# Mutations in a nanobody directed at archaeal Rpo5

The target is the archaeal DNA-directed RNA polymerase subunit Rpo5.

Target sequence: MKKIDPTHHELVPEHVVLEEEEVEDLLQIYNITRDKLPLIKAADPVVKAIGARPGQVVKIIRRGSPAGEAVTYRLIIK

Starting nanobody, numbered sequentially along the chain: QVQLQESGGGLVQAGGSLRLSCAASGSVLDYDNYGWYRQAPGKQREFVAISAADFEPYAGSVKGRFTISRDNAKNTVYLQMNSLEPEDTAVYYCNVLTEYGNYWGQGTQVTVSA

Backbone model:
Amino acid sequence: MKKIDPTHHELVPEHVVLEEEEVEDLLQIYNITRDKLPLIKAADPVVKAIGARPGQVVKIIRRGSPAGEAVTYRLIIK
Amino acid sequence: QVQLQESGGGLVQAGGSLRLSCAASGSVLDYDNYGWYRQAPGKQREFVAISAADFEPYAGSVKGRFTISRDNAKNTVYLQMNSLEPEDTAVYYCNVLTEYGNYWGQGTQVTVSA
């Protein structure tokens, strides 16, 4: 039986864990604090698959043909 | 509902130390994200530190000088601030971020004199 890797499913966008320096830059660019980020659960299958943990920030990259690339960021909570 | 009360602020000389406390009441869990933020006069609120399970990131400007910790038995989070500089002058806010809500205390003033 073939296991489905949630990080490579066609409907699942790419998730990349940001380094803390990148998070600091991101927050300064958007002039927001960390608590203002949208949330994602540590139990999320993609978050688990990439080994990310609470308190980290993930970059989510969606690539669609009509809209091009869309990037969002989420703070991991438990 | 979560209610937060900060304490431990005050006036301190540059190079000195302070320990802030934030007592939480209500339904908070050991793995919720506890944090400290601060707002200096005329500036926007900025991130200082969080404690999130086993991960404790700090703002670059305070790294090595400030330490976040918590006492789960007292439902209290702390910020130990060493080697204080006048630039650390601000109102310091405690924050708890859960899947159910984003909760803030009223703040405690820290003033660092040259």
């Amino acid at each position: 039986m073939k296991k489905i890797d949630p990080t490579h499913h066609e409907l699942v966008p790419e998730h990349v864990v940001l380094e803390e320096e990148e998070v600091e830059d991101l927050l300064q660019i958007y002039n927001i604090t960390r608590d203002k980020l949208p949330l994602i659960k540590a139990a999320d299958p993609v978050v688990k698959a990439i080994g990310a943990r609470p308190g980290q920030v993930v970059k989510i990259i969606r690539r669609g043909s009509p809209a091009g690339e869309a990037v969002t960021y989420r703070l991991i909570i438990k | 509902q979560v209610q937060l009360q900060e304490s431990g602020g005050g006036l301190v000389q540059a190079g000195g130390s302070l320990r802030l406390s934030c007592a939480a009441s209500g339904s908070v869990l050991d793995y919720d994200n506890y944090g400290w933020y601060r707002q200096a006069p005329g500036k926007q609120r900025e991130f200082v530190a969080i404690s999130a399970a086993d991960f404790e990131p700090y703002a670059g400007s305070v790294k090595g000088r400030f330490t976040i910790s918590r006492d789960n038995a007292k439902n209290t989070v702390y910020l130990q601030m060493n080697s204080l500089e006048p630039e650390d002058t601000a109102v310091y806010y405690c924050n708890v971020l859960t899947e159910y809500g984003n909760y803030w205390g009223q703040g405690t003033q820290v003033t660092v004199s040259a």

All structures and mutational effects described here are inferred from computational prediction, and none is measured.

## F55K

The F55K mutant, altered in CDR2, is predicted to bind more weakly than the starting design. The original phenylalanine rests against target E20, R53, G55 and Q56, whereas the lysine mutant cannot be placed reliably. Lysine could in principle pair with E20, but its flexible, charged chain is probably a poor substitute for a flat ring.

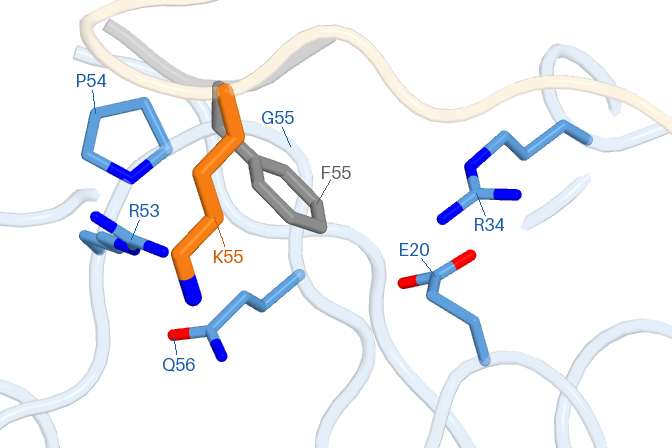
F55K overlaid on the earlier pose, with the old side chain in gray, the new one in orange and target residues, including E20, R53, G55 and Q56, in blue. Each close-up shows one of several predicted models, with close polar atoms joined by dashes; some don't hold up in repeat predictions, and the text doesn't count them.

## L97F

Predicted affinity falls with L97F in CDR3. Leucine makes a hydrophobic contact with L39 on a target strand, and with phenylalanine the binding geometry becomes uncertain. Both side chains are nonpolar, so the difficulty may lie in fitting a larger, more rigid group into this space.

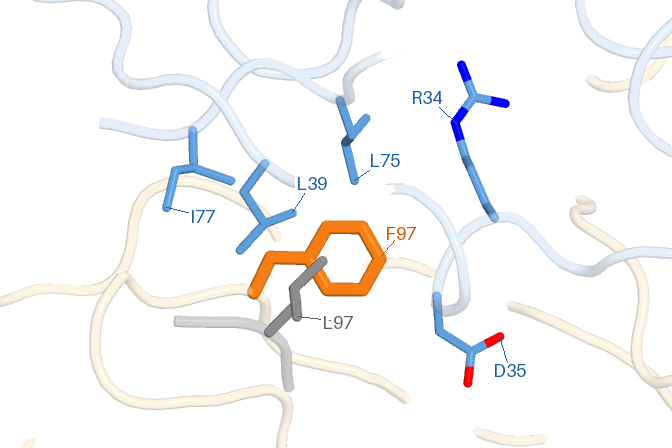
L97F with target residues D35, L39, L75 and I77.

## F55H

With F55H, computed binding goes down relative to the starting design. No dependable arrangement shows whether histidine keeps the packing against target E20, R53, G55 and Q56. Its ring is smaller and more polar than that of phenylalanine, which suggests that aromatic character alone is insufficient here.

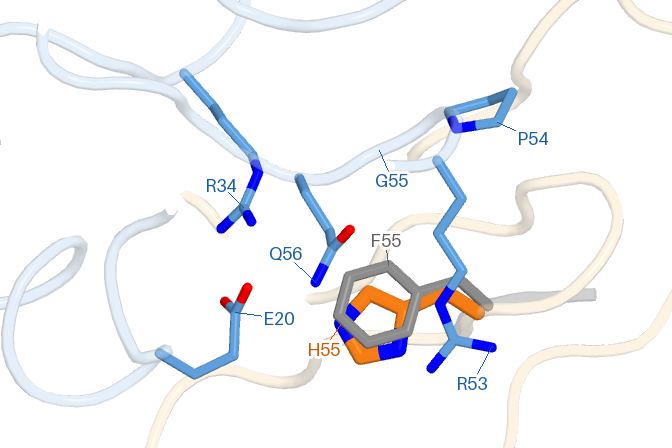
F55H overlaid on the earlier pose, beside target E20, R53, G55 and Q56.

## D54W

The CDR2 mutation D54W lowers predicted affinity, and the starting design is retained. Aspartate forms a salt bridge with R53 in a target loop. Tryptophan removes the negative charge and adds considerable bulk, either of which could explain why the mutant has no well-defined position on the target.

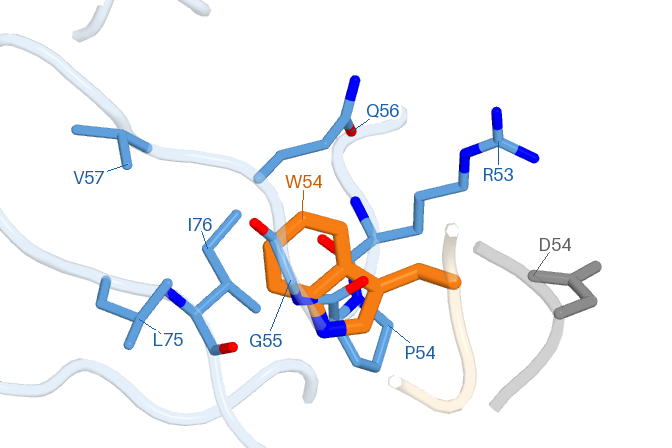
D54W overlaid on the earlier pose, near target R53, P54, G55 and Q56.

## P57G

The P57G mutant is predicted to bind more tightly and becomes the best design so far. Proline at this CDR2 position lies against target E20 and R34, while glycine only grazes E20. Contacts appear elsewhere, however: nanobody I50 now meets target R34, and nanobody A53 meets target P54. Releasing the backbone constraint of proline plausibly lets the loop settle more favorably, outweighing the local loss of packing.

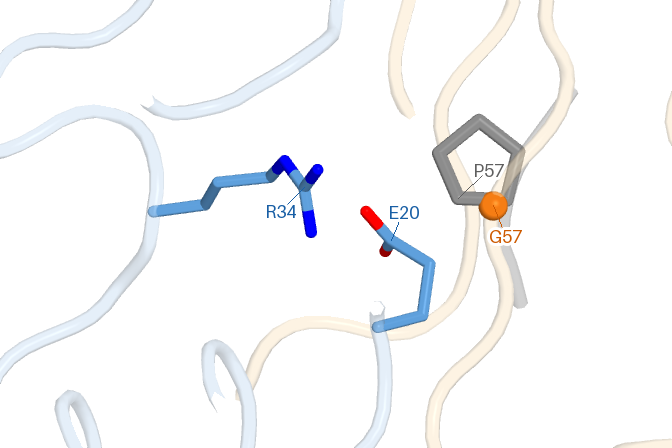
P57G with target residues E20 and R34.

## D54S

Added to the P57G design, D54S sends computed binding sharply down. Neutral serine cannot reproduce the salt bridge to target R53, and the complex is no longer modelled with confidence. Because serine is small, crowding is an unlikely cause, and the missing charge is the simplest explanation shared with D54W.

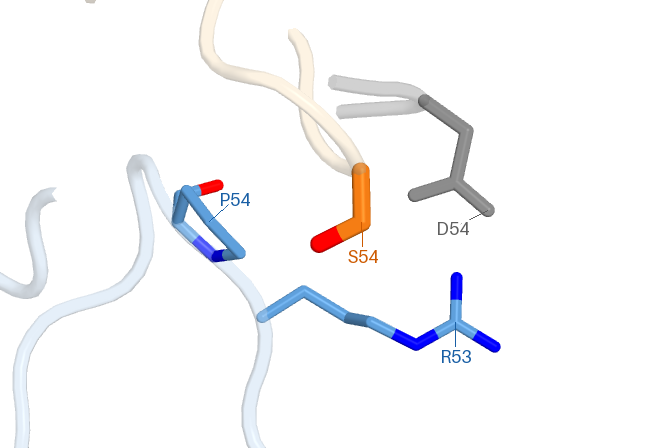
D54S overlaid on the earlier pose, beside target R53 and P54.

## F55W

Predicted affinity falls steeply with F55W. In the best design so far, phenylalanine lies against target E20, G55 and Q56, but the tryptophan mutant finds no convincing orientation. Taken with the lysine and histidine mutants, this suggests a site selective for size and shape, where a fused double ring is too large.

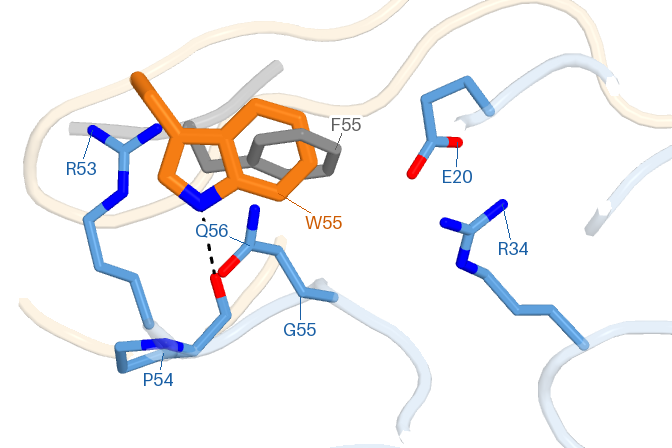
F55W among target residues E20, R53, G55 and Q56.

## N33P

N33P, in CDR1, is predicted to bind much more weakly than the P57G design. Asparagine hydrogen-bonds to the backbone of target I76, and the placement of the mutant is unresolved. Proline has no polar side chain or backbone NH and restricts the chain's conformation, so it may distort the loop as well as remove that bond.

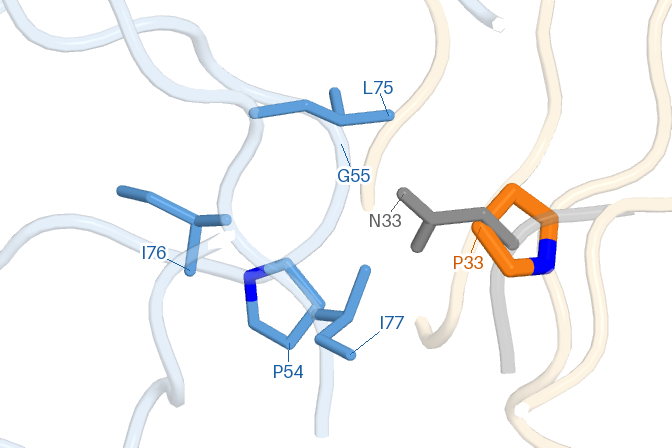
N33P with target residues G55, L75 and I76.

## A53D

Computed binding goes up with A53D in CDR2, making P57G/A53D the best design so far. Alanine and aspartate both sit against target P54, so the direct contact does not explain the gain. The added negative charge may complement nearby target R53, although no salt bridge from the new residue is seen.

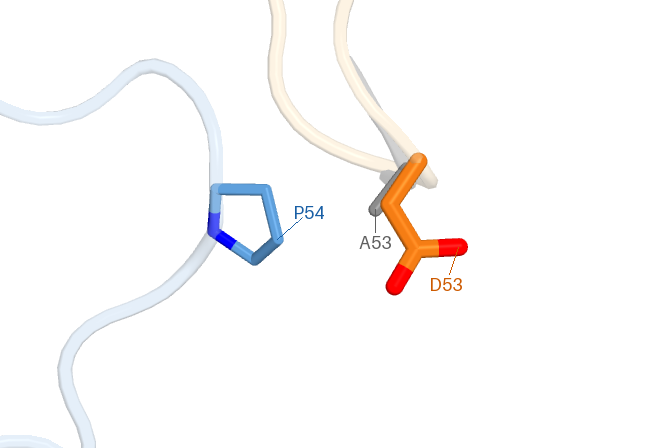
A53D beside target residue P54.

## N33R

On the P57G/A53D background, N33R causes a large fall in predicted affinity. Here the asparagine hydrogen-bonds to the backbone of target G55 as well as I76. The arginine mutant yields no trustworthy complex, perhaps because a long, charged side chain cannot be accommodated so close to the target's main chain.

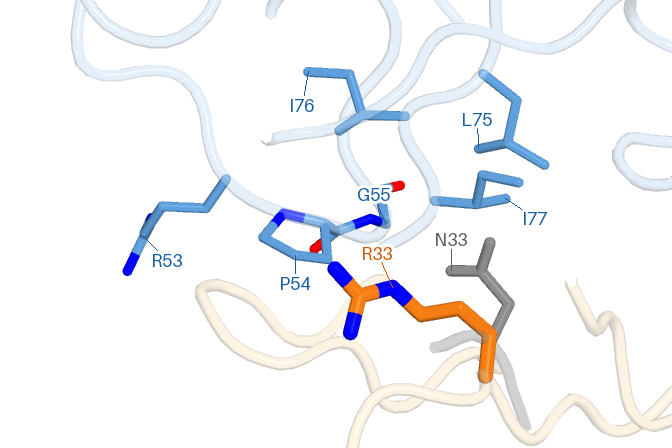
N33R overlaid on the earlier pose, near target P54, G55, L75 and I76.

## E99L

The CDR3 mutant E99L is predicted to bind far more weakly. Glutamate forms a salt bridge with K41 on a target strand, and with leucine the nanobody's position becomes doubtful. A nonpolar side chain offers the lysine no countercharge, which points to this ion pair as an important anchor.

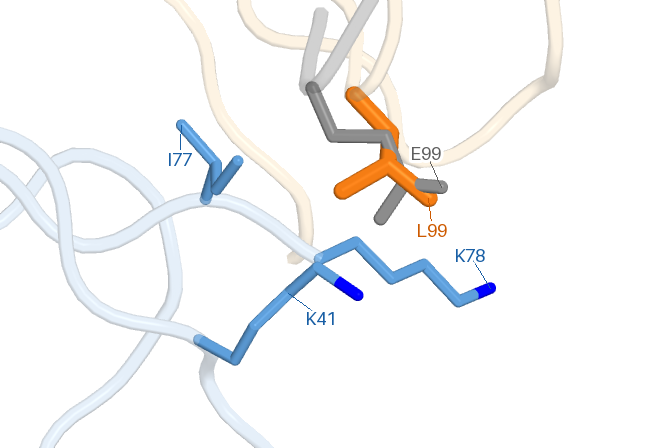
E99L overlaid on the earlier pose, with target K41, I77 and K78.

## F55Y

F55Y leaves predicted affinity essentially unchanged, so phenylalanine is kept. Tyrosine preserves the packing against target E20, G55 and Q56 and adds a hydrogen bond to E20. The six-membered ring appears to supply what lysine, histidine and tryptophan cannot. The extra bond may merely repay the cost of removing water from the polar groups.

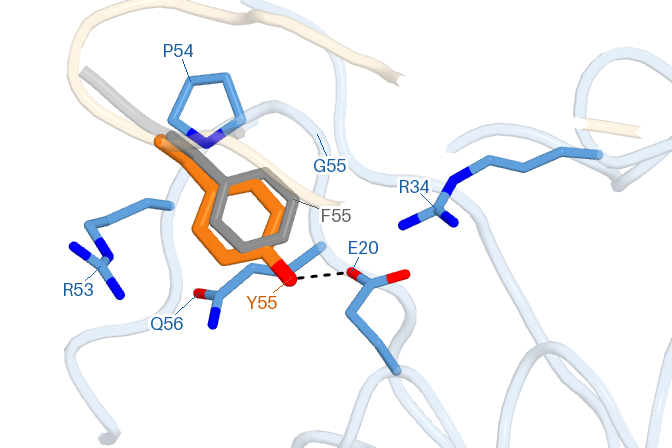
F55Y with target residues E20, G55 and Q56.

## N33L

Computed binding holds about level with N33L, which is not carried forward. Hydrogen bonds to the backbone of target G55 and I76 give way to packing against P54, G55 and L75, while nanobody L97 loses its contact with target L39. These changes may offset one another. Unlike proline and arginine, leucine resembles asparagine in shape, suggesting that fit matters more here than polarity.

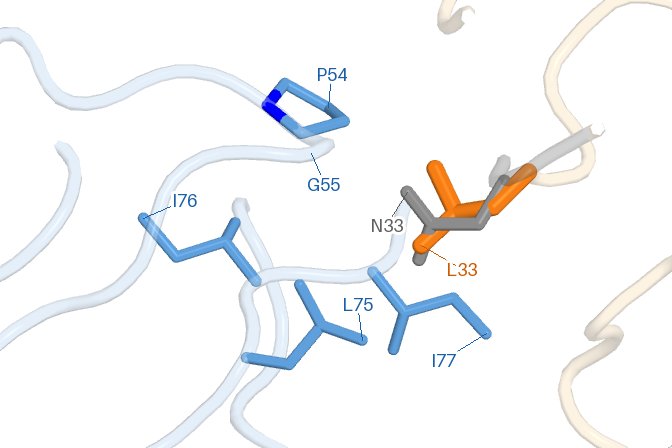
N33L among target residues P54, G55, L75 and I76.

## D30L

The CDR1 mutation D30L makes no appreciable difference to predicted affinity, and aspartate stays. Neither side chain touches the target consistently. This probably explains why exchanging an acid for leucine is tolerated here but costly at nanobody position 99, where the acid has a partner.

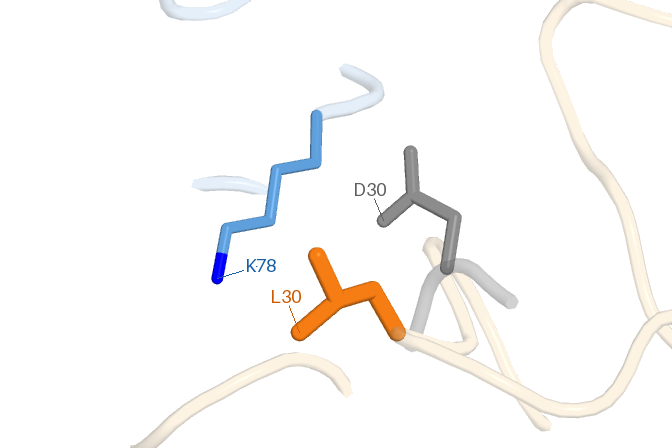
D30L shown with target residue K78.

## N95R

With N95R, at the base of CDR3, computed binding drops a long way. Asparagine makes only marginal contact with target D35. Arginine might seem a natural partner for that acid, but no credible binding mode emerges. One possibility is that its length disturbs nanobody Y37, N102 and W104, which already surround D35.

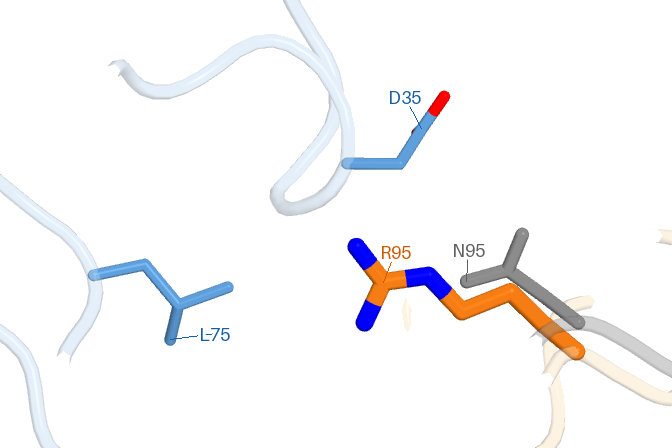
N95R with target residues D35 and L75.

## A52E

The A52E mutant is predicted to bind much more weakly than the best design so far. The methyl group of this CDR2 alanine nestles against target P54, whereas the glutamate mutant's contacts cannot be established. A close, nonpolar contact probably leaves little room for a larger, charged group, even though the adjacent nanobody position 53 accepts an acid.

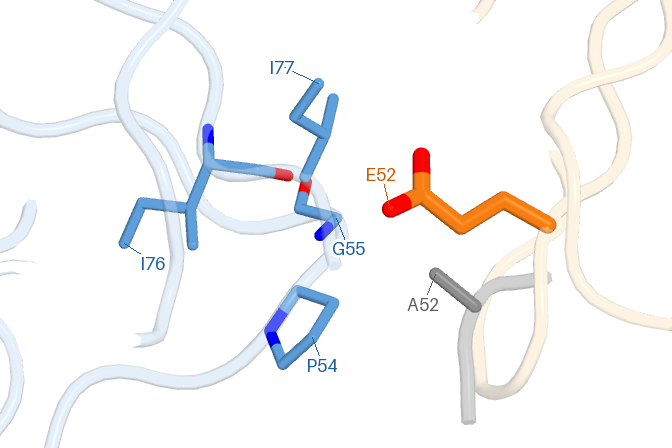
A52E near target residues P54, G55, I76 and I77.

## N102R

Predicted affinity falls markedly with N102R in CDR3. Asparagine hydrogen-bonds to target D35, while arginine lies against that residue and bonds to its backbone, without forming a salt bridge. The contacts do not account for so large a loss. As with N95R, placing a positive charge near this acid does not ensure a favorable pairing.

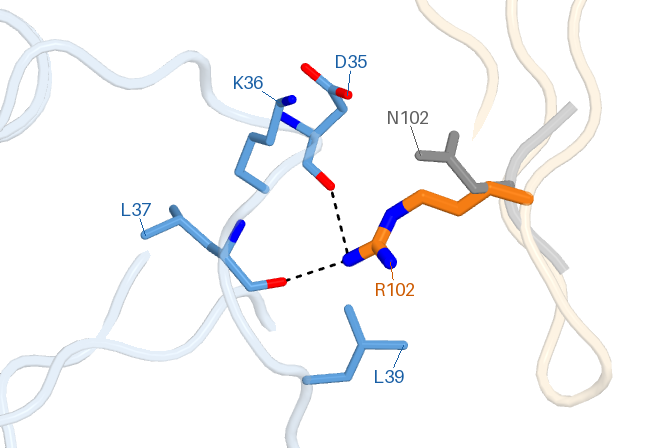
N102R with target residues D35, K36, L37 and L39.

## D54Y

Computed binding goes down substantially with D54Y. The salt bridge to target R53 is replaced by a glancing contact between tyrosine and the arginine. Tryptophan, serine and tyrosine differ widely in size, yet all lower predicted affinity, supporting the inference that this position depends on its negative charge.

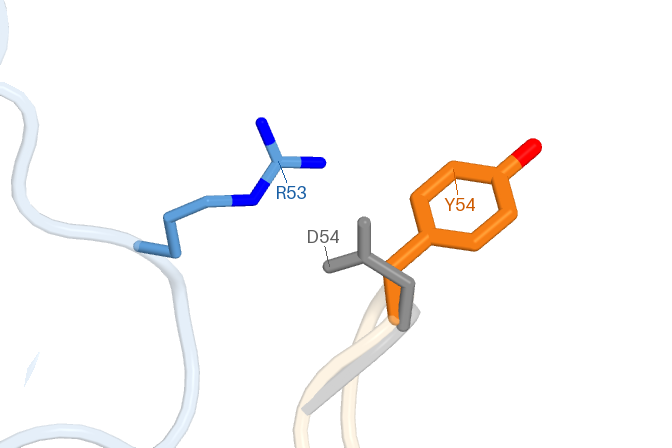
D54Y beside target residue R53.

## The resulting design

The best design overall is P57G/A53D. It is predicted to bind far more tightly than the starting nanobody, although confidence in its modelled interface is only moderate.

Final sequence: QVQLQESGGGLVQAGGSLRLSCAASGSVLDYDNYGWYRQAPGKQREFVAISADDFEGYAGSVKGRFTISRDNAKNTVYLQMNSLEPEDTAVYYCNVLTEYGNYWGQGTQVTVSA

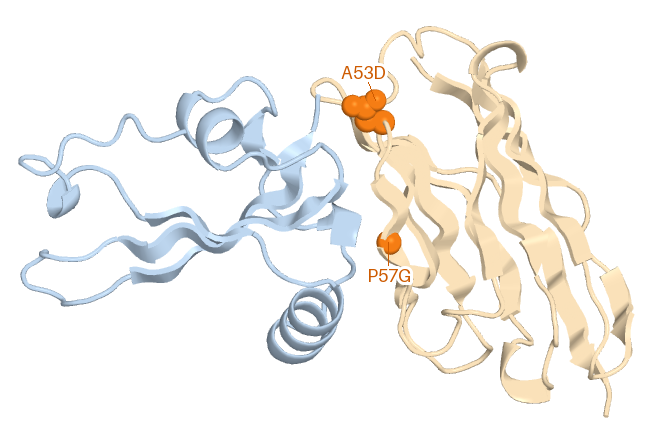
The whole final complex, with Rpo5 in pale blue, the nanobody in pale orange and the P57G/A53D mutations as orange spheres.

## What the predictions favor against Rpo5

The predictions favor acidic side chains at nanobody positions 54 and 99, paired with target R53 and K41 respectively. Within CDR2, they favor a small alanine at 52 and aspartate at 53 against target P54, and phenylalanine or tyrosine at 55 against target E20, G55 and Q56. Glycine is preferred to proline at nanobody position 57, probably because it lets neighboring residues reach the surface.

Nanobody position 33 accepts a medium-sized residue, either asparagine for hydrogen bonding or leucine for packing. In CDR3, leucine at 97 suits target L39, and asparagine at 102 suits target D35. The modelled interface also includes nanobody D32 against target I77 and K78, and framework residues Y37, Q44, F47 and W104 along the target stretch from N31 to D35, although alternatives at these positions are untested.

The changes to avoid in the nanobody, as judged by predicted affinity, are neutralizing 54 or 99, placing lysine, histidine or tryptophan at 55, and introducing proline at 33, glutamate at 52 or phenylalanine at 97. Arginine is disfavored at 33, 95 and 102, even where a target acid lies nearby.